# A nanobody against a SAP domain-containing protein

An asparagine sits on a strand of the target, a polar side chain among isoleucines in a site that also holds glutamates and lysines. The target is a SAP domain-containing protein from Flavobacteriaceae, or possibly one domain of it, and the binder is a nanobody. All structures and binding effects here are computed, not measured.

Target sequence: MNKVYKYQTDFDQIKNICNCPQSEYFEYSEKESFRFVFSDNAHPNNFLPPAKINPKRFLSKSELERCEALGLSMYGKKSGAIDKFNDLIATFKNFKKVIGTHIAIGIIEKEDGHITDEDEITHFDMYEFKDIDLSKKFNIIEEL

Starting nanobody: EVQLVESGGGLVQAGGSLRLSCVASGINISRNKMAWYRQPPGNERDWVATIGSSLALYADSVKGRFTVSRDNAKNTLYLQMNSLEPEDTATYYCWDNDHQIWGQGTLVTVSS

This is the structural model for those sequences.
Amino acid sequence: MNKVYKYQTDFDQIKNICNCPQSEYFEYSEKESFRFVFSDNAHPNNFLPPAKINPKRFLSKSELERCEALGLSMYGKKSGAIDKFNDLIATFKNFKKVIGTHIAIGIIEKEDGHITDEDEITHFDMYEFKDIDLSKKFNIIEEL
Amino acid sequence: EVQLVESGGGLVQAGGSLRLSCVASGINISRNKMAWYRQPPGNERDWVATIGSSLALYADSVKGRFTVSRDNAKNTLYLQMNSLEPEDTATYYCWDNDHQIWGQGTLVTVSS
């Protein structure tokens, strides 16, 4: 693969596991995607992975956890995103301040980055390539 | 010069239909991620529809009534608007995400 990830420098520091990000990624051409965002379009966290938002939180985590925290959480279906949001706020009411206040929808393309396969609630991780700006590809559709 | 030029707006009765056109010049839009946005009077610009190479996405307020499509031979993006409602009154803008350019807008007024 000749593509360089947006956070390649961070991935290069994860030396003891093979193929960070994951060696297997889900092949796709275009994919409808949903993500939690804040209503302010300029909000810096809308398209930052957890390890970039709060790097100190991940210093003591395993290399696998640090690798996964460099991905953007997304959902293949709106219903999956809503189900996850409801689970999170049922556990911690202030989680809305951390994850977002709205759902945005977009189309991601294979040229934007690599993704993992979806889980049972359609969650997947997106690993952006360098020079990609996903904020321009998503539109807010619903307040949570 | 790269331009997107919208046309097809006008006055239509509620329940009616219109087809908007967005003609691109200076660029080929055949594989571009394109979108329609609309700005109701006195309000912010709202997302309406997005078309990629194989997928189309719609805002909930227009699902089932609006269809976005593309004619590659004419280098033109379309928005077919059916079952129009007064709430659809807005200036409609064409957006090319790949080139990050807007069209000038075309006004749609839906009378009750």
């Amino acid at each position: 693969m000749n593509k360089v990830y947006k956070y390649q420098t961070d991935f290069d520091q994860i030396k003891n596991i093979c193929n960070c990000p994951q060696s297997e990624y889900f092949e796709y051409s275009e994919k409808e995607s949903f993500r939690f965002v804040f209503s302010d379009n300029a909000h810096p966290n809308n398209f930052l992975p957890p390890a970039k938002i709060n790097p100190k939180r991940f210093l003591s985590k395993s290399e696998l956890e640090r690798c996964e925290a460099l991905g953007l959480s997304m959902y293949g279906k709106k219903s999956g995103a809503i189900d996850k949001f409801n689970d999170l706020i049922a556990t911690f009411k202030n989680f809305k301040k951390v994850i977002g206040t709205h759902i945005a929808i977009g189309i991601i393309e294979k040229e934007d980055g690599h993704i993992t396969d979806e889980d049972e609630i359609t969650h997947f991780d997106m690993y952006e390539f360098k020079d990609i700006d996903l904020s321009k590809k998503f539109n807010i559709i619903e307040e949570l | 010069e790269v331009q997107l030029v919208e046309s097809g707006g006008g006055l239509v009765q509620a329940g009616g239909s219109l087809r908007l056109s967005c003609v691109a010049s200076g660029i080929n839009i055949s594989r571009n991620k394109m979108a329609w946005y609309r700005q109701p009077p006195g309000n912010e610009r709202d997302w309406v529809a997005t078309i990629g190479s194989s997928l189309a996405l719609y805002a909930d307020s227009v699902k089932g009534r609006f269809t976005v499509s593309r004619d590659n031979a004419k280098n033109t993006l379309y928005l077919q608007m059916n079952s129009l409602e007064p709430e659809d009154t807005a200036t409609y803008y064409c957006w090319d995400n790949d080139h990050q350019i807007w069209g000038q807008g075309t006004l749609v007024t839906v009378s009750s």

Numbering runs sequentially along each chain, without an antibody scheme.

## The CDR1 and CDR2 loops

Trial 1. Is R31N, in CDR1, bad news for binding?

Result: No, good news: predicted binding rises, and R31N is carried forward. Neither arginine nor asparagine makes a lasting contact with the target, so the contacts do not explain the gain.

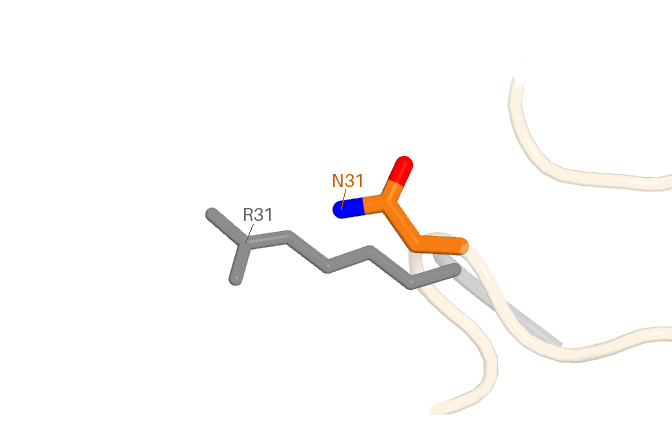
R31N, with the old side chain gray and the new one orange; target residues, blue in other close-ups, are too distant to appear. The close-ups each come from a single predicted structure, whose polar contacts are dashed; the discussion ignores those that don't recur across predictions.

Trial 2. Does L55I, in CDR2, loosen the binder's hold?

Result: No, the predicted hold is about the same, and L55 stays. Isoleucine still rests against target E30, K31 and I107, which may be enough. The backbone hydrogen bond to E30 and the contact with target E32 disappear, as does binder Q100's contact with target K136.

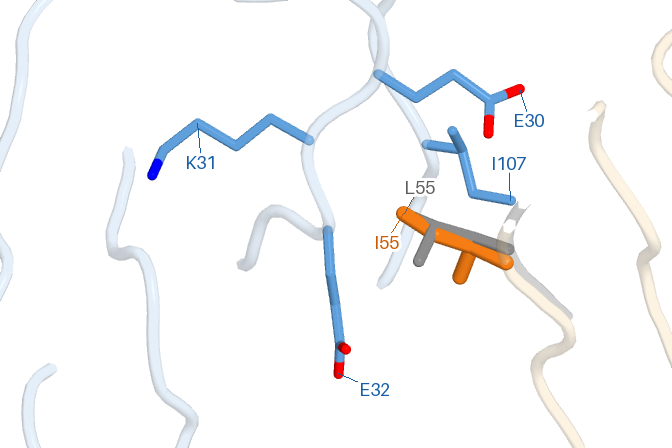
L55I beside target E30, K31, E32 and I107.

Trial 3. Is binding better after S53K, in CDR2, or not?

Result: Not better; it is essentially unchanged in the model, and the mutation is set aside. Lysine keeps the backbone hydrogen bond to target E30 and replaces serine's side-chain bond with packing, apparently an even trade.

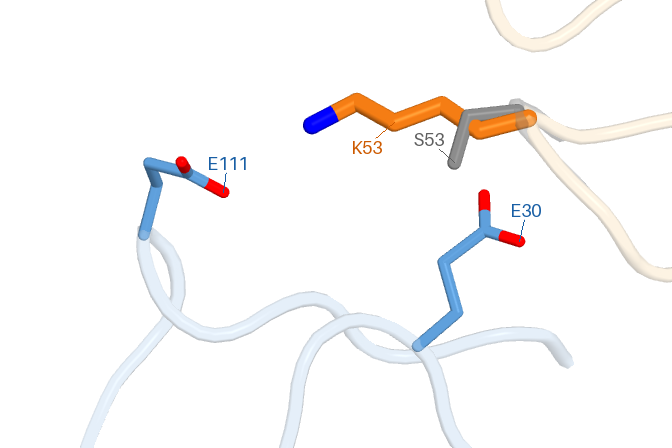
S53K with target E30 and E111.

Trial 4. Is L57S, in CDR2, bad news for binding?

Result: Yes, predicted binding suffers greatly, and L57 stays. Leucine lies against target E32, I105, G106 and I107, a largely nonpolar patch that small, polar serine probably cannot cover. The variant cannot be placed reliably, so its contacts are unknown.

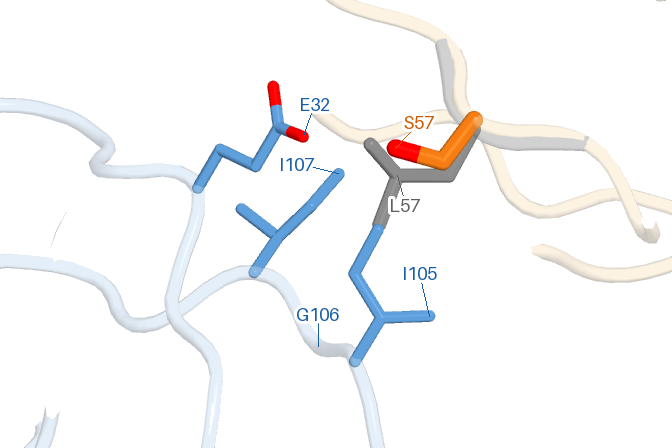
L57S laid onto the earlier design's pose, with target E32, I105, G106 and I107.

Trial 5. Do K33I in CDR1 and S53K in CDR2 together reduce the hold?

Result: No, the predicted hold becomes far firmer, and both join the best design so far. Binder K33 hydrogen-bonds to the backbone of target I107 but puts a positive charge near target K137. Isoleucine gives up that bond and touches K137 without repulsion. Binder K53 forms a salt bridge with target E109, and binder T50 and N97 gain hydrogen bonds to target N139. Since S53K alone changes little, K33I appears necessary, whether by itself or in partnership with the lysine.

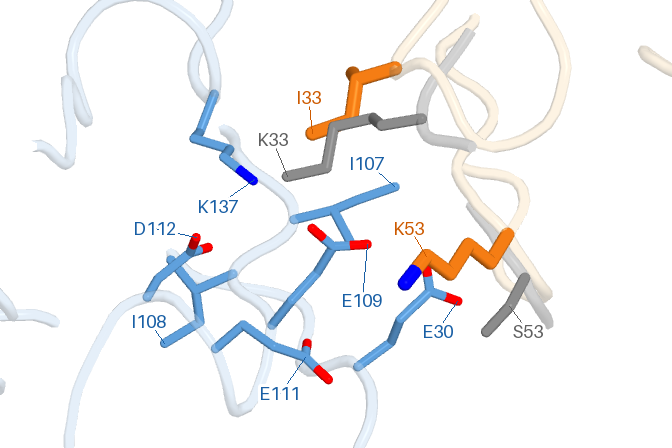
K33I and S53K among target residues including E30, I107, E109 and K137.

Trial 6. Is binding better after G52R, in CDR2, or not?

Result: It is predicted to be far worse, so G52 stays. Glycine only grazes target E30 and I107, and may leave no room for a long side chain. The variant has no dependable pose to confirm this.

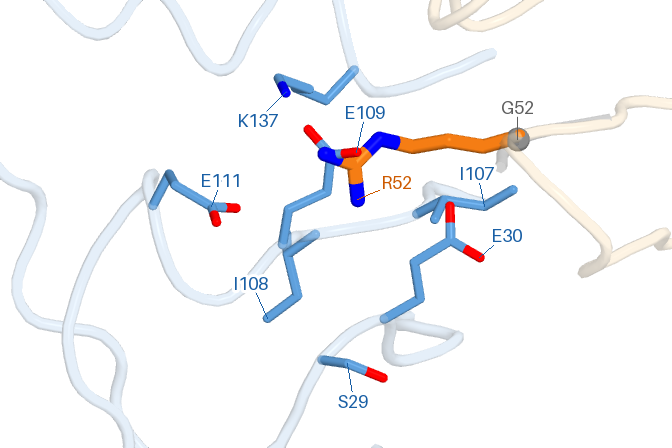
G52R laid onto the earlier design's pose, near target E30, I107 and E109.

Trial 7. Are K53R and S54R, both in CDR2, bad news for binding?

Result: Yes, modelled binding suffers badly, and neither is kept. Binder R53 preserves the salt bridge to target E109, but R54 lacks serine's side-chain hydrogen bond to target E30. Binder T50 also loses its bond to target N139, and binder N97 its bond to the target K136 backbone. Either mutation could be responsible.

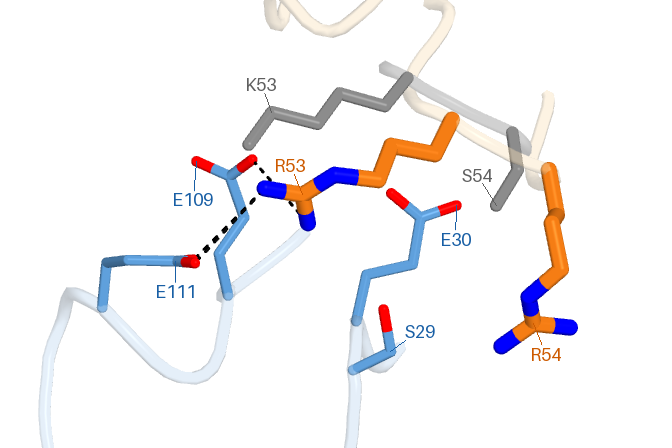
K53R and S54R with target S29, E30, E109 and E111.

## The CDR3 and CDR2 contacts

Trial 8. Does N97L, in CDR3, weaken the hold on the target?

Result: No, the computed hold is largely unaffected, and N97 stays. Asparagine hydrogen-bonds to target N139 and the K136 backbone, whereas leucine leans on target K136 and K137. Packing against the lysines' long carbon chains may offset the lost bonds, which include binder T50's to N139 and binder K53's salt bridge.

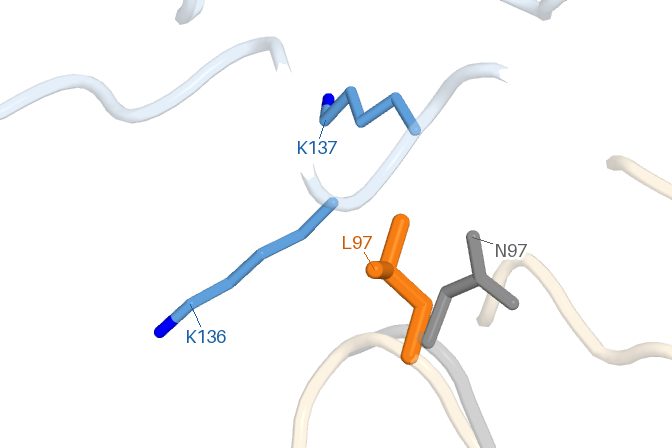
N97L near target K136 and K137, with the old binder laid onto the new pose.

Trial 9. Is binding better after N97I, or not?

Result: Not better; predicted binding is about level, and N97 again stays. Isoleucine makes the same exchange of contacts as leucine, suggesting that this position accepts either hydrogen bonding or aliphatic packing.

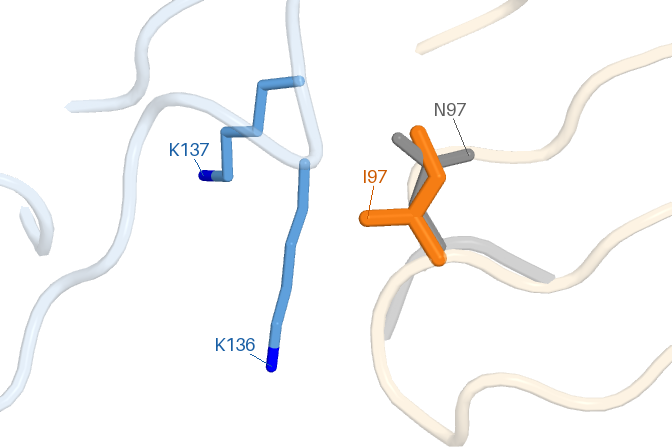
N97I near target K136 and K137, with the old binder laid onto the new pose.

Trial 10. Are G52K and S54V, in CDR2, bad news for binding?

Result: Yes, predicted binding falls sharply, and both are dropped. Binder K52 reaches target E30 and I107 and forms a salt bridge with target E109, but the pose shifts and binder K53 loses its own bridge. Binder V54 keeps only the backbone bond to E30. Crowding at 52, the missing hydroxyl at 54, or both may be to blame.

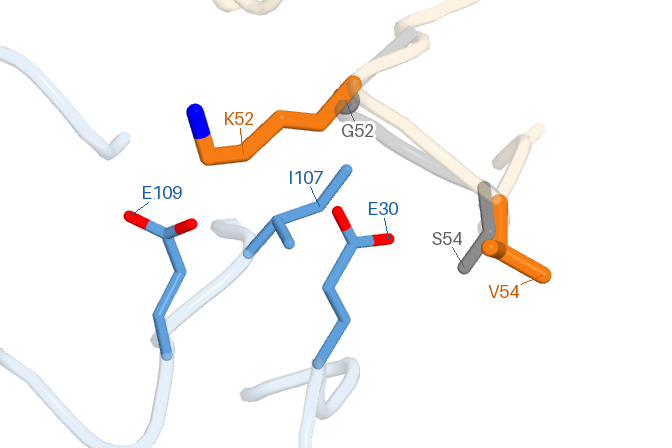
G52K and S54V with target E30, I107 and E109.

Trial 11. Does T50G, in CDR2, reduce the hold?

Result: Yes, the predicted hold is greatly reduced, and T50 stays. Glycine removes the hydroxyl that bonds to target N139, and no reliable pose emerges. The N97L and N97I variants lose that bond at little cost, so lost bulk or a looser backbone may also matter.

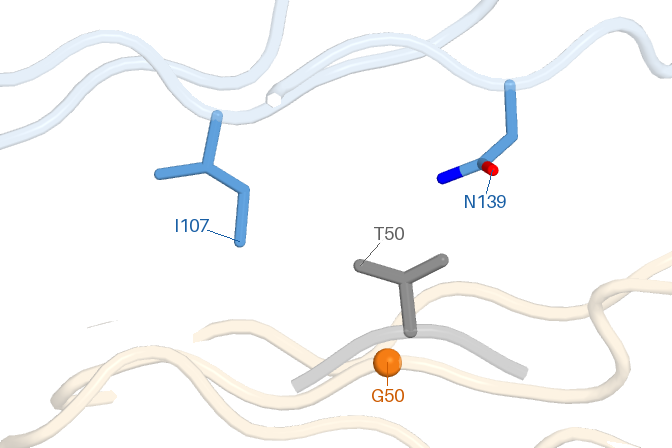
T50G with target I107 and N139.

Trial 12. Is binding better after L57N in CDR2 and N97Y in CDR3, or not?

Result: It is far worse in the model, and neither is kept. Binder N57 hydrogen-bonds to target E32 but sets a polar amide against target I105 and I107. Binder Y97 trades hydrogen bonds for packing on target K136 and K137, while binder T50's bond and K53's salt bridge vanish. A penalty for polarity at 57 would fit L57S, but the tyrosine's share is unknown.

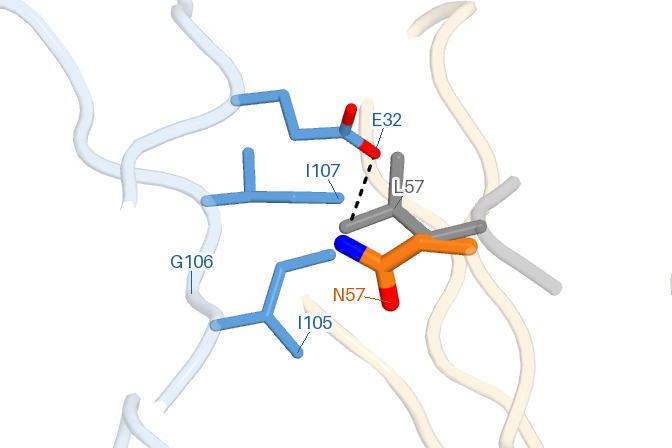
L57N with target E32, I105, G106 and I107.

## The loops around target N139 and E30

Trial 13. Is D98T, in CDR3, bad news for binding?

Result: No, good news: predicted binding rises, and D98T joins the best design so far. Both side chains merely brush target K136, but binder N97 gains a hydrogen bond to the backbone of target F138. The benefit may be indirect, through how the loop sits.

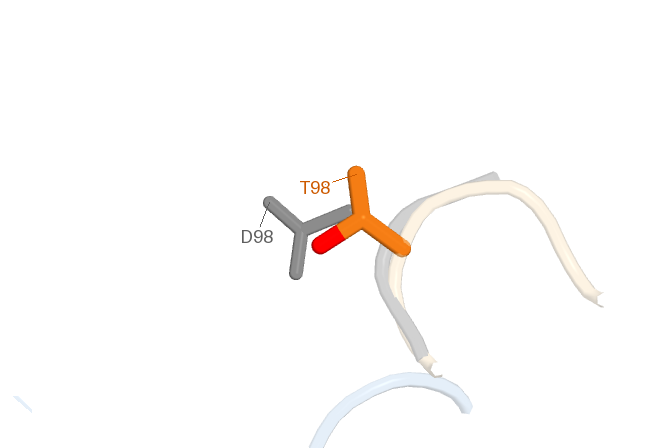
D98T, with no target residue near enough to draw.

Trial 14. Do L57M in CDR2 and W95L in CDR3 loosen the hold?

Result: Yes, the modelled hold is reduced, and both are dropped. Methionine meets target E32, I105 and I107 as leucine does, and binder position 95 hardly reaches target N139 either way. Binder T50 and N97 lose their bonds to target N139 and F138, respectively. That may explain the decline, though it singles out neither mutation.

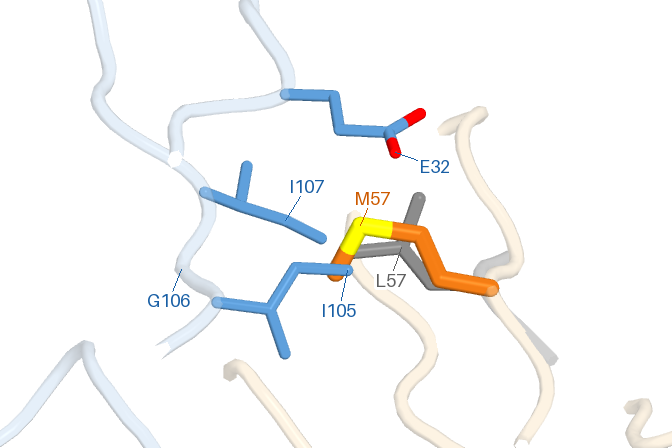
L57M with target E32, I105, G106 and I107.

Trial 15. Is binding better after A35L in CDR1 and S54N in CDR2, or not?

Result: It is predicted to be worse, and neither is kept. Binder L35, like alanine, only skims target N139, while binder N54 lacks serine's side-chain bond to target E30. Binder T50's bond and K53's salt bridge also go. New packing elsewhere apparently fails to compensate, and the two mutations' effects cannot be separated.

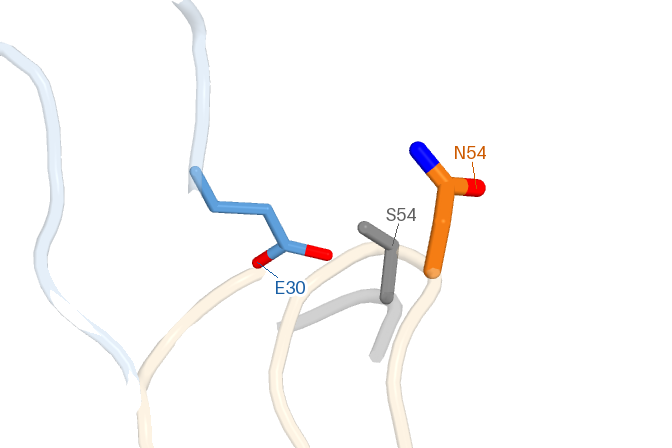
S54N beside target E30.

## The whole interface

The best design overall carries R31N, K33I, S53K and D98T. It is predicted to bind far better than the start, with a confidently modelled interface.

Final nanobody: EVQLVESGGGLVQAGGSLRLSCVASGINISNNIMAWYRQPPGNERDWVATIGKSLALYADSVKGRFTVSRDNAKNTLYLQMNSLEPEDTATYYCWDNTHQIWGQGTLVTVSS

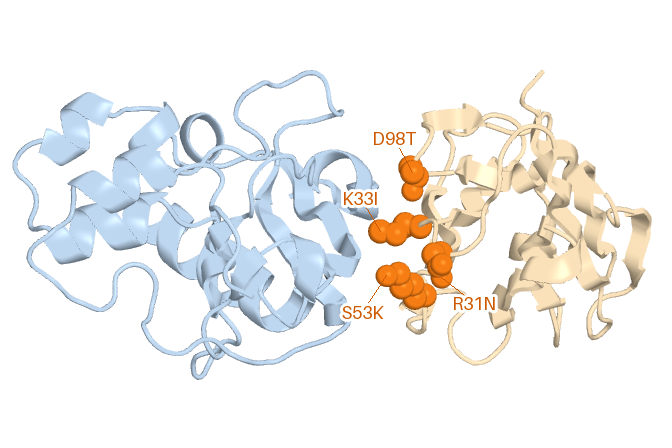
The final complex, with the target pale blue, the binder pale orange and side chains that differ from the start as orange spheres.

The predictions favor nonpolar cover for the target's isoleucines: leucine at binder position 57, and leucine or isoleucine at 55. Near target E30, E109 and K137, they favor binder S54 for hydrogen bonding, with positive K53 and uncharged I33 as a pair. Target N139 is met by binder T50 and N97, though 97 also tolerates leucine or isoleucine. Binder N31 and T98 are favored despite little or no direct contact.

In the binder's framework, Y37 bonds to target N139, W47 covers target I105, N139 and I141, and D60 pairs with target K78, but no trial tests these positions.

The predictions argue against glycine at binder position 50, long basic side chains in place of G52 and small polar ones at 57. Replacing S54 also looks risky, although it is only ever tried alongside another mutation.